Edits to a minibinder against a Kingella ribosomal protein L7/L12 C-terminal domain-containing protein

The binder covers two mostly helical patches on its target, a ribosomal protein L7/L12 C-terminal domain-containing protein from Kingella. One is a hydrophobic stretch near the N terminus; the other mixes aliphatic side chains with arginine and lysine.

Target sequence, possibly a single domain: MWKFLWLVLVIAAWLAWLRNNSMSSARFLYESVKSNPKTHEWLRQNVSGNRINDLVAIRQRFGLSLRYAKELLDEFQARR

Starting binder, 80 residues with two contacting helices: SLLEKIFKVIYELIKLISLFFDLIQEFKDAVKKLKKNPSKKEKEEAEEIYTDIKDNLKIIFDKFIELIELVKALIADLNN

This is the structural model for those sequences.
């Protein structure tokens, strides 16, 4: 049991590392995402108020780096 | 199915750990700014990132406990 759970955690960490290496930090992507009116609609429907879960969801949906995901979330919550 | 739920939790863990790696990097960068006469803004930035790290770890821990319970349930089903 223990050894299996450790293996799962190690594999999850390795896959998370690979996922991070593929995530975009490009300002062009962020500006394109921000300018799309469907972005605001998606945020309205999916932002939960839990910051960690919201950041995970934004990064998954748009492929944004953490810095840009935080900026998008903060701007959305300021403009509500 | 139990197996489907287990894979879903693992996928959520990968996303949470990916965010954790980025938060750690941001925290390291924020701490470097604190070595020289830091402003109030720089202190607040570091505290915010630290809080995000703590919150992320709590959610990761909760998801890992959920995974353990699902694996236990799967093993019980296989033994019946």
């Amino acid at each position: 049991m223990w050894k299996f759970l450790w293996l799962v955690l190690v594999i999850a960490a390795w896959l998370a590392w690979l996922r991070n290496n593929s995530m975009s930090s490009a300002r062009f992507l962020y500006e394109s995402v921000k300018s799309n009116p469907k972005t605001h609609e998606w945020l309205r429907q999916n932002v939960s108020g839990n910051r960690i879960n919201d950041l995970v969801a934004i990064r998954q949906r748009f492929g944004l780096s953490l810095r840009y995901a935080k900026e998008l979330l903060d701007e959305f919550q300021a403009r509500r | 199915s139990l197996l489907e739920k287990i894979f879903k939790v693992i996928y959520e863990l990968i996303k949470l750990i990916s965010l954790f790696f980025d938060l750690i990097q941001e925290f390291k960068d924020a701490v470097k700014k604190l070595k020289k006469n830091p402003s109030k803004k720089e202190k607040e930035e570091a505290e915010e990132i630290y809080t995000d790290i703590k919150d992320n770890l709590k959610i990761i821990f909760d998801k890992f406990i959920e995974l353990i319970e699902l694996v236990k349930a799967l093993i019980a089903d296989l033994n019946n």

All structures and binding outcomes here are computed predictions, not measurements. Edits are always to the binder, and each variant is built from and compared with the working design, the best so far.

Variant 1. Aspartate 22 goes to serine, leucine 23 to glutamate and isoleucine 68 to tyrosine. Asp22 bonds with target Asn20 and Arg59; it and Leu23 touch target Leu66, and Ile68 touches target Leu5. Adding these edits should make binding far weaker. No reliable pose emerges, perhaps partly because glutamate suits a leucine neighbour poorly.

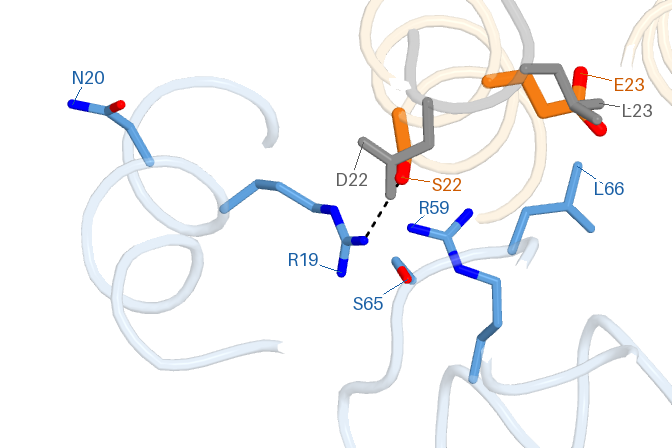
Aspartate 22 to serine and leucine 23 to glutamate (old side chains gray, new orange), with target Asn20, Arg59 and Leu66 (blue). Only one of the repeated predictions is pictured each time, with dashes for its possible hydrogen bonds; the description keeps to bonds found in a majority of the models.

Variant 2. Isoleucine 14, against target Ala12, Leu15 and Ala16, goes to valine, and isoleucine 75, against target Met1, to glutamate. The result is a predicted better binder and becomes the working design. Val14 keeps the same partners, while Glu75 only grazes target Met1. These contacts do not explain the gain.

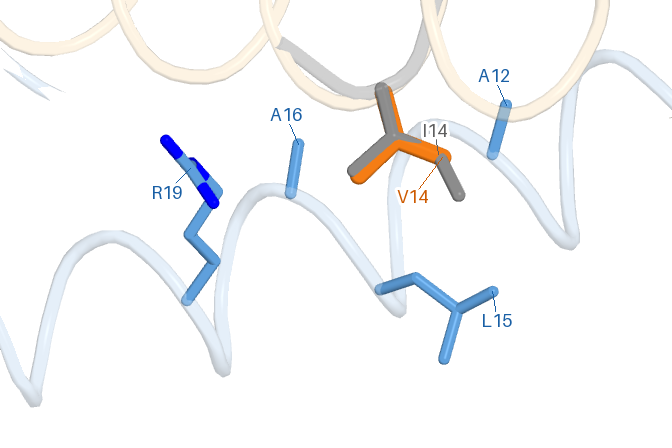
Isoleucine 14 to valine, with target Ala12, Leu15 and Ala16.

Variant 3. Glutamate 45, which brushes target Arg67, goes to aspartate, and isoleucine 65, without steady target contact, to leucine. As modelled, the binder is about as sticky as before, and neither edit is kept. Neither new residue steadily engages the target, which probably explains the tolerance.

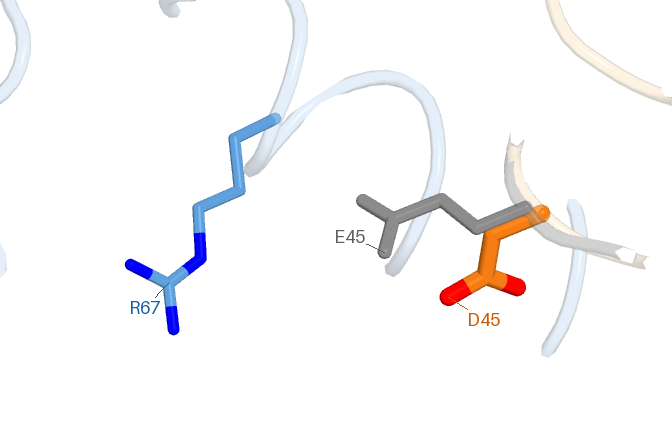
Glutamate 45 to aspartate, with target Arg67.

Variant 4. Aspartate 22 goes to alanine. On the target, the aspartate hydrogen-bonds to Asn20, salt-bridges Arg59 and touches Leu66. Introduced alone, this edit is a predicted improvement for binding and is carried forward. Ala22 retains only the leucine contact. Binder Ser18 rearranges its hydrogen bonds to reach the backbone of target Ala16 and Asn20, and binder Gln25 bonds to that asparagine. A small, uncharged side chain may let the helix settle while avoiding the cost of stripping water from a carboxylate.

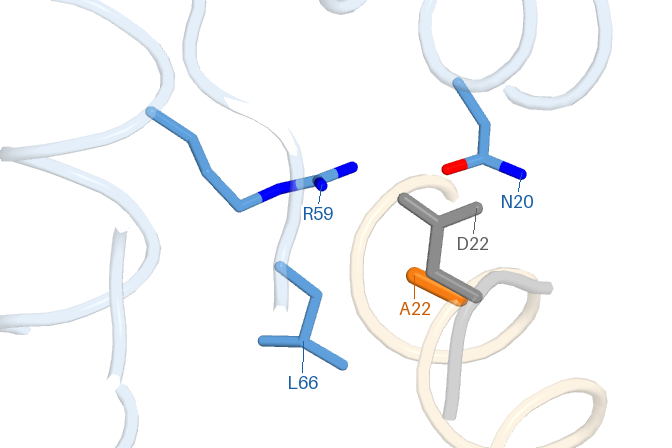
Aspartate 22 to alanine, with target Asn20, Arg59 and Leu66.

Variant 5. Glutamate 26 goes to tyrosine and glutamate 48 to leucine. Glu26 touches target Leu66 and pairs with target Lys70; Glu48 pairs with target Arg51. In this variant, computed binding is far weaker than in the working design. Tyr26 keeps the leucine contact, but both salt bridges vanish. Lost charge pairing, tyrosine's bulk or both may be responsible.

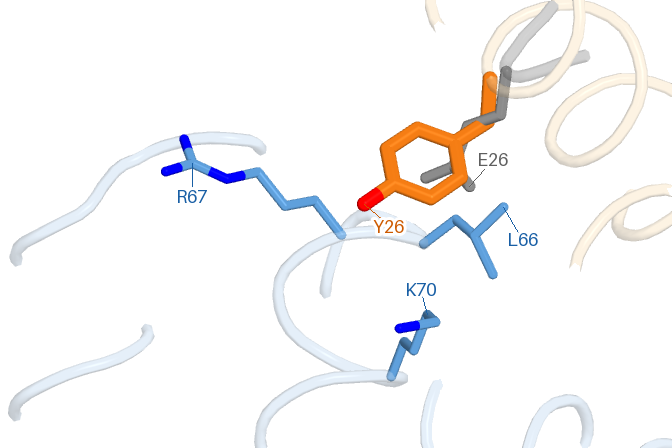
Glutamate 26 to tyrosine, with target Leu66, Arg67 and Lys70.

Variant 6. Phenylalanine 21 goes to serine, isoleucine 68 to valine and glutamate 75 to tyrosine. Phe21 lies against target Ala16, Trp17 and Asn20, Ile68 grazes target Leu5, and Glu75 now touches target Met1. Adding these edits is expected to weaken binding greatly. The binder cannot be placed with confidence, possibly because serine cannot replace the ring's hydrophobic packing.

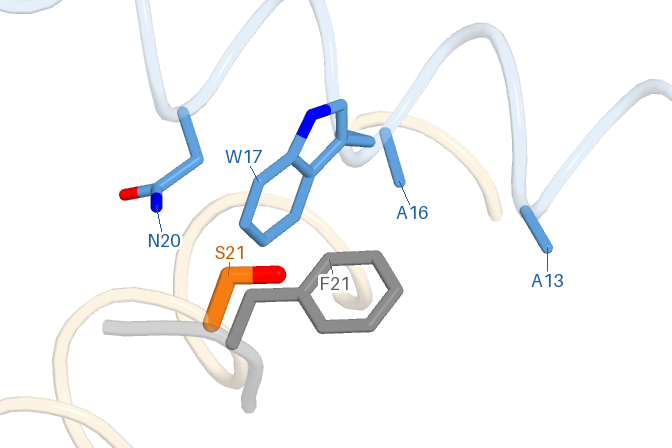
Phenylalanine 21 to serine, with target Ala16, Trp17 and Asn20.

Variant 7. Asparagine 56, resting on target Ile52, goes to histidine. The prediction is a much worse binder, with no dependable pose. This edit alone accounts for the loss, perhaps because the larger ring does not fit beside the isoleucine.

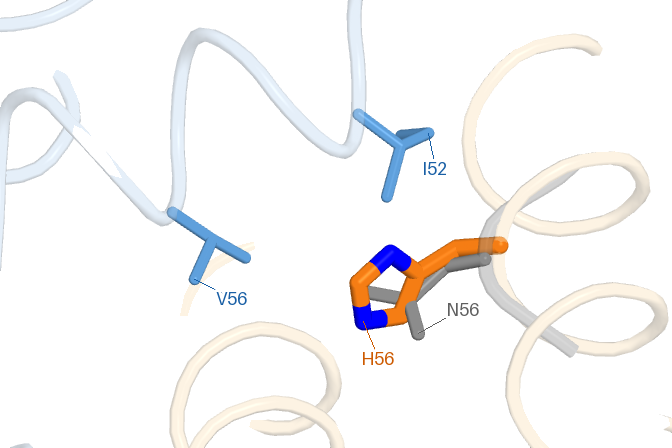
Asparagine 56 to histidine, with target Ile52 and Val56.

Variant 8. Lysine 15, against target Val56 and Gln60, goes to aspartate, and isoleucine 59, against target Ile52, to alanine. The edits leave the modelled binder about equally sticky and are not kept. Asp15 gains a salt bridge to target Arg19, while binder positions 56 and 59 lose packing against target Ile52. These effects may cancel.

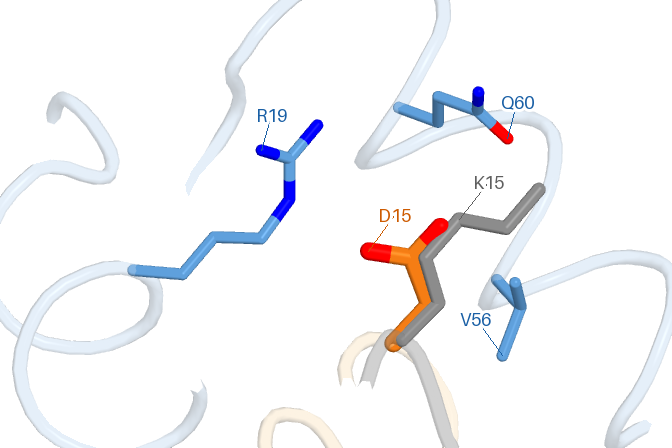
Lysine 15 to aspartate, with target Arg19, Val56 and Gln60.

Variant 9. Lysine 15 goes to glycine, aspartate 55 to asparagine and isoleucine 68 to valine. Lys15 touches target Val56 and Gln60, Asp55 touches target Ile52, and Ile68 grazes target Leu5. Introduced together, the edits are a predicted improvement for binding, and all are carried forward. Gly15 makes little contact, binder Tyr11 now leans on target Gln60, Asn55 keeps its partner, and Val68 sits against target Leu5. Smaller side chains may allow closer packing, though no single edit can be credited.

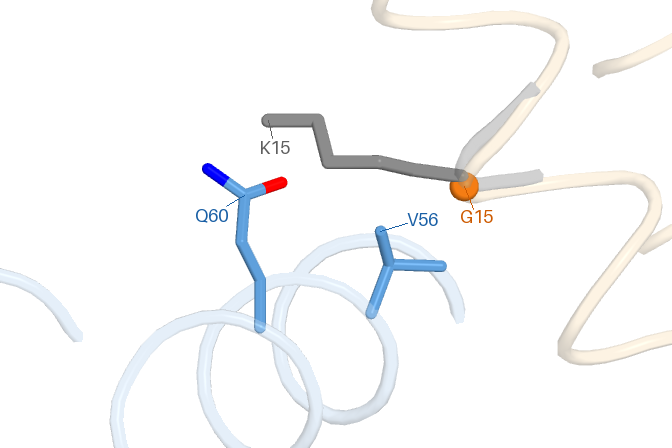
Lysine 15 to glycine, with target Val56 and Gln60.

Variant 10. Glutamate 26 goes to aspartate and isoleucine 59 to lysine. Glu26 touches target Leu66 and now pairs with target Arg67 and Lys70; Ile59 touches target Ile52. Here predicted binding is weaker than in the working design. Asp26 loses the arginine bridge, and Lys59 meets target Ile52 and Asn53. A positive charge may suit this hydrophobic spot on a basic surface poorly.

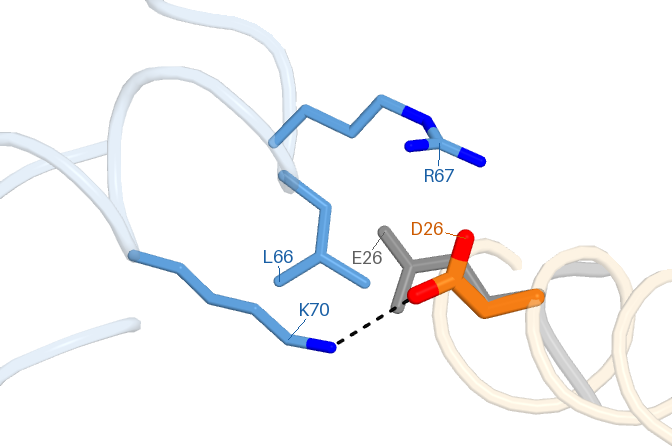
Glutamate 26 to aspartate, with target Leu66, Arg67 and Lys70.

Variant 11. Leucine 19 goes to isoleucine, phenylalanine 21 to leucine and alanine 22 to methionine. Leu19 contacts target Ile52, Leu55 and Val56; Phe21 covers target Ala16, Trp17 and Asn20; Ala22 meets target Leu66. Adding these edits should loosen binding sharply. The pose is unresolved; branching at 19 or bulk at 22 might disrupt the fit.

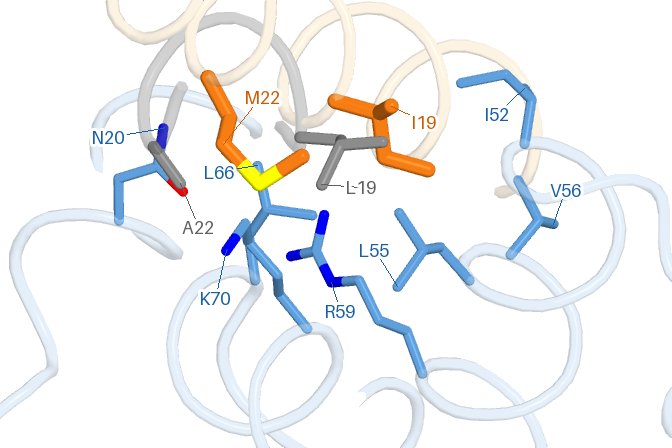
Leucine 19 to isoleucine and alanine 22 to methionine, with target Ile52, Val56, Arg59 and Leu66.

Variant 12. Glutamate 26, paired with target Arg67 and Lys70, goes to aspartate, and isoleucine 49, which skims that lysine, to threonine. The change is predicted to be roughly neutral and is not kept. Thr49 still skims the lysine, and Asp26 touches target Leu66 without either salt bridge, suggesting those bridges add little.

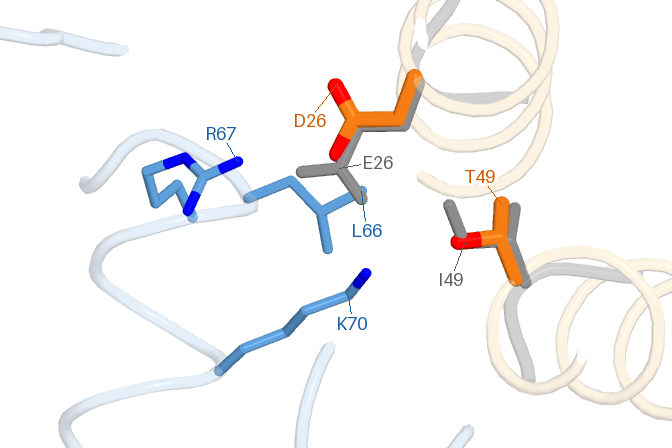
Glutamate 26 to aspartate and isoleucine 49 to threonine, with target Leu66, Arg67 and Lys70.

Variant 13. Glutamate 4 goes to alanine, phenylalanine 21 to methionine and isoleucine 49 to threonine. Glu4 has no steady target partner, Phe21 covers target Ala16, Trp17 and Asn20, and Ile49 skims target Lys70. Computed stickiness hardly changes, and the working design stands. Met21 lies on target Ala13, Ala16 and Trp17, so a long hydrophobic chain can apparently replace the ring.

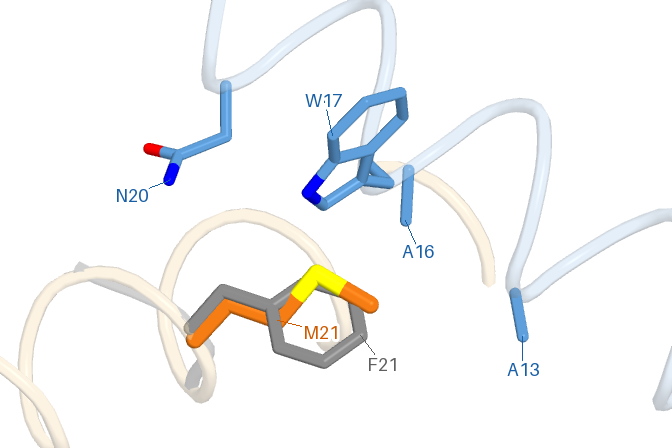
Phenylalanine 21 to methionine, with target Ala13, Ala16 and Trp17.

Variant 14. Phenylalanine 21, on target Ala16, Trp17 and Asn20, goes to methionine, and glutamate 26, on target Leu66, Arg67 and Lys70, to aspartate. Introduced together, they are about neutral for predicted binding and are not kept. Contacts with target Ala16, Trp17 and Leu66 survive and may be the ones that matter.

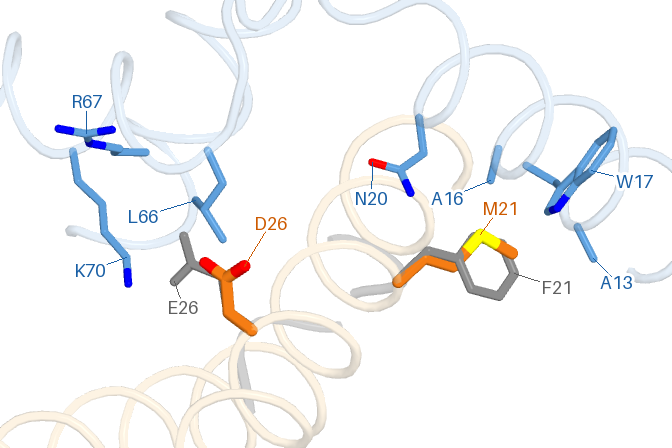
Phenylalanine 21 to methionine and glutamate 26 to aspartate, with target Ala16, Trp17 and Leu66.

Variant 15. Glutamate 45, now salt-bridged to target Arg67, goes to aspartate. Modelled binding is about as strong as in the working design, which stays. The shorter Asp45 loses the bridge, suggesting that it is dispensable.

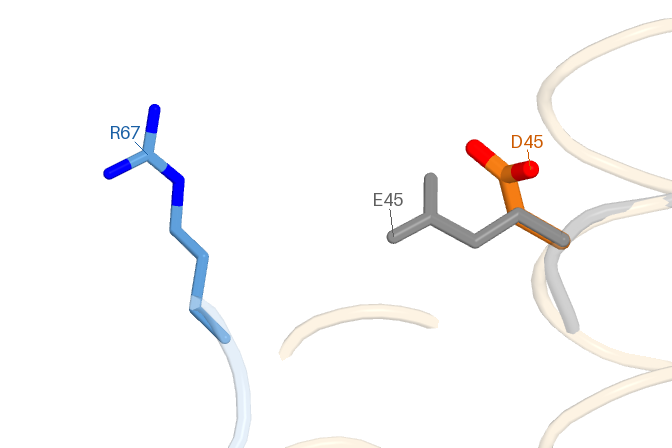
Glutamate 45 to aspartate, with target Arg67.

Variant 16. Glutamate 26, which contacts target Leu66, Arg67 and Lys70, goes to proline. Adding this edit is expected to make binding far weaker. No trustworthy pose results. Proline lacks the backbone hydrogen-bond donor that a helix uses, so it probably distorts the binder's first helix.

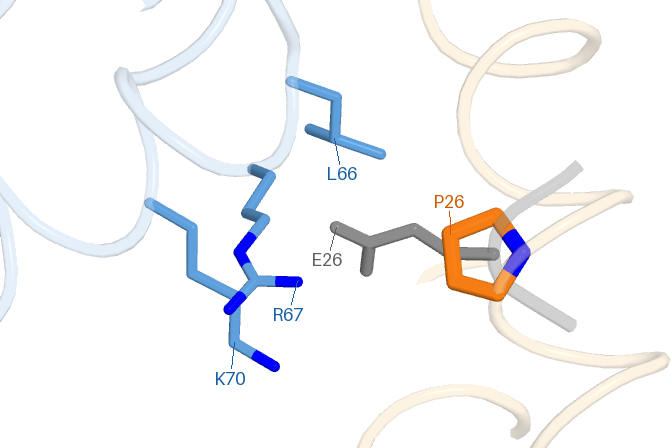
Glutamate 26 to proline, with target Leu66, Arg67 and Lys70.

Variant 17. Glutamate 26, with those same contacts, goes to aspartate. The prediction is an essentially neutral change, and it is not kept. Asp26 retains only the bridge to target Lys70. Its tolerance alone points to binder Lys59 as the likely liability in variant 10.

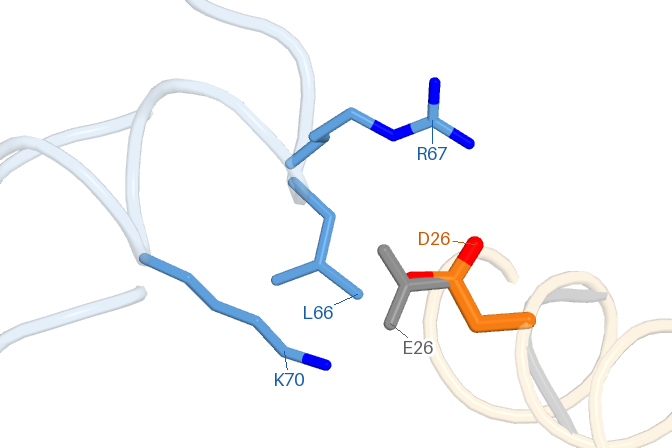
Glutamate 26 to aspartate, with target Leu66, Arg67 and Lys70.

The best design overall is variant 9, which carries Val14, Gly15, Ala22, Asn55, Val68 and Glu75. It has a confidently modelled interface and is predicted to bind far better than the start.

Final sequence: SLLEKIFKVIYELVGLISLFFALIQEFKDAVKKLKKNPSKKEKEEAEEIYTDIKNNLKIIFDKFIELVELVKALEADLNN

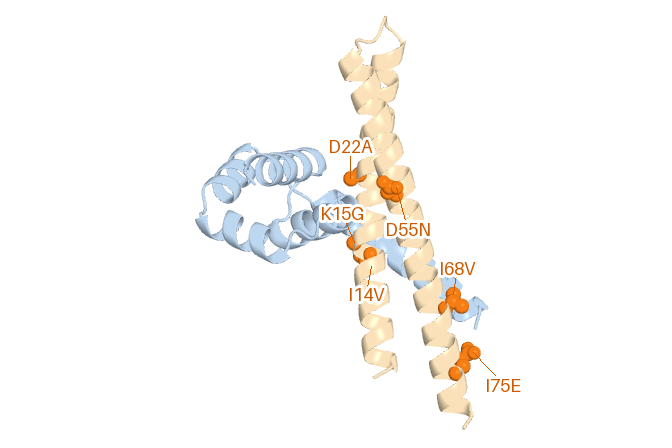
The final complex, with the target pale blue, the binder pale orange and side chains that differ from the start as orange spheres.

The predictions favor hydrophobic coverage of both patches. On the first, binder Val14 and phenylalanine or methionine at 21 cover the surface around target Ala16, while binder Leu67, Val68 and Val71 gather on target Leu5. On the second, binder Leu19, Asn56 and Ile59 surround target Ile52, and binder Leu23 meets target Leu66. Alanine is favored over aspartate at binder position 22; smaller residues at 14, 15 and 68 appear in improvements only alongside other edits.

Among polar contacts, the favored design keeps binder Ser18 bonded to the target's backbone and Arg59, and binder Glu48 and Asp52 paired with target Arg51. Salt bridges from binder positions 26 and 45 appear optional. The predictions disfavor proline at 26 and histidine at 56 and, by inference, lysine at 59. Less certainly, because these edits come in combinations, they warn against serine at 21, bulk at 22 or 26, charge at 23 and loss of the acid at 48.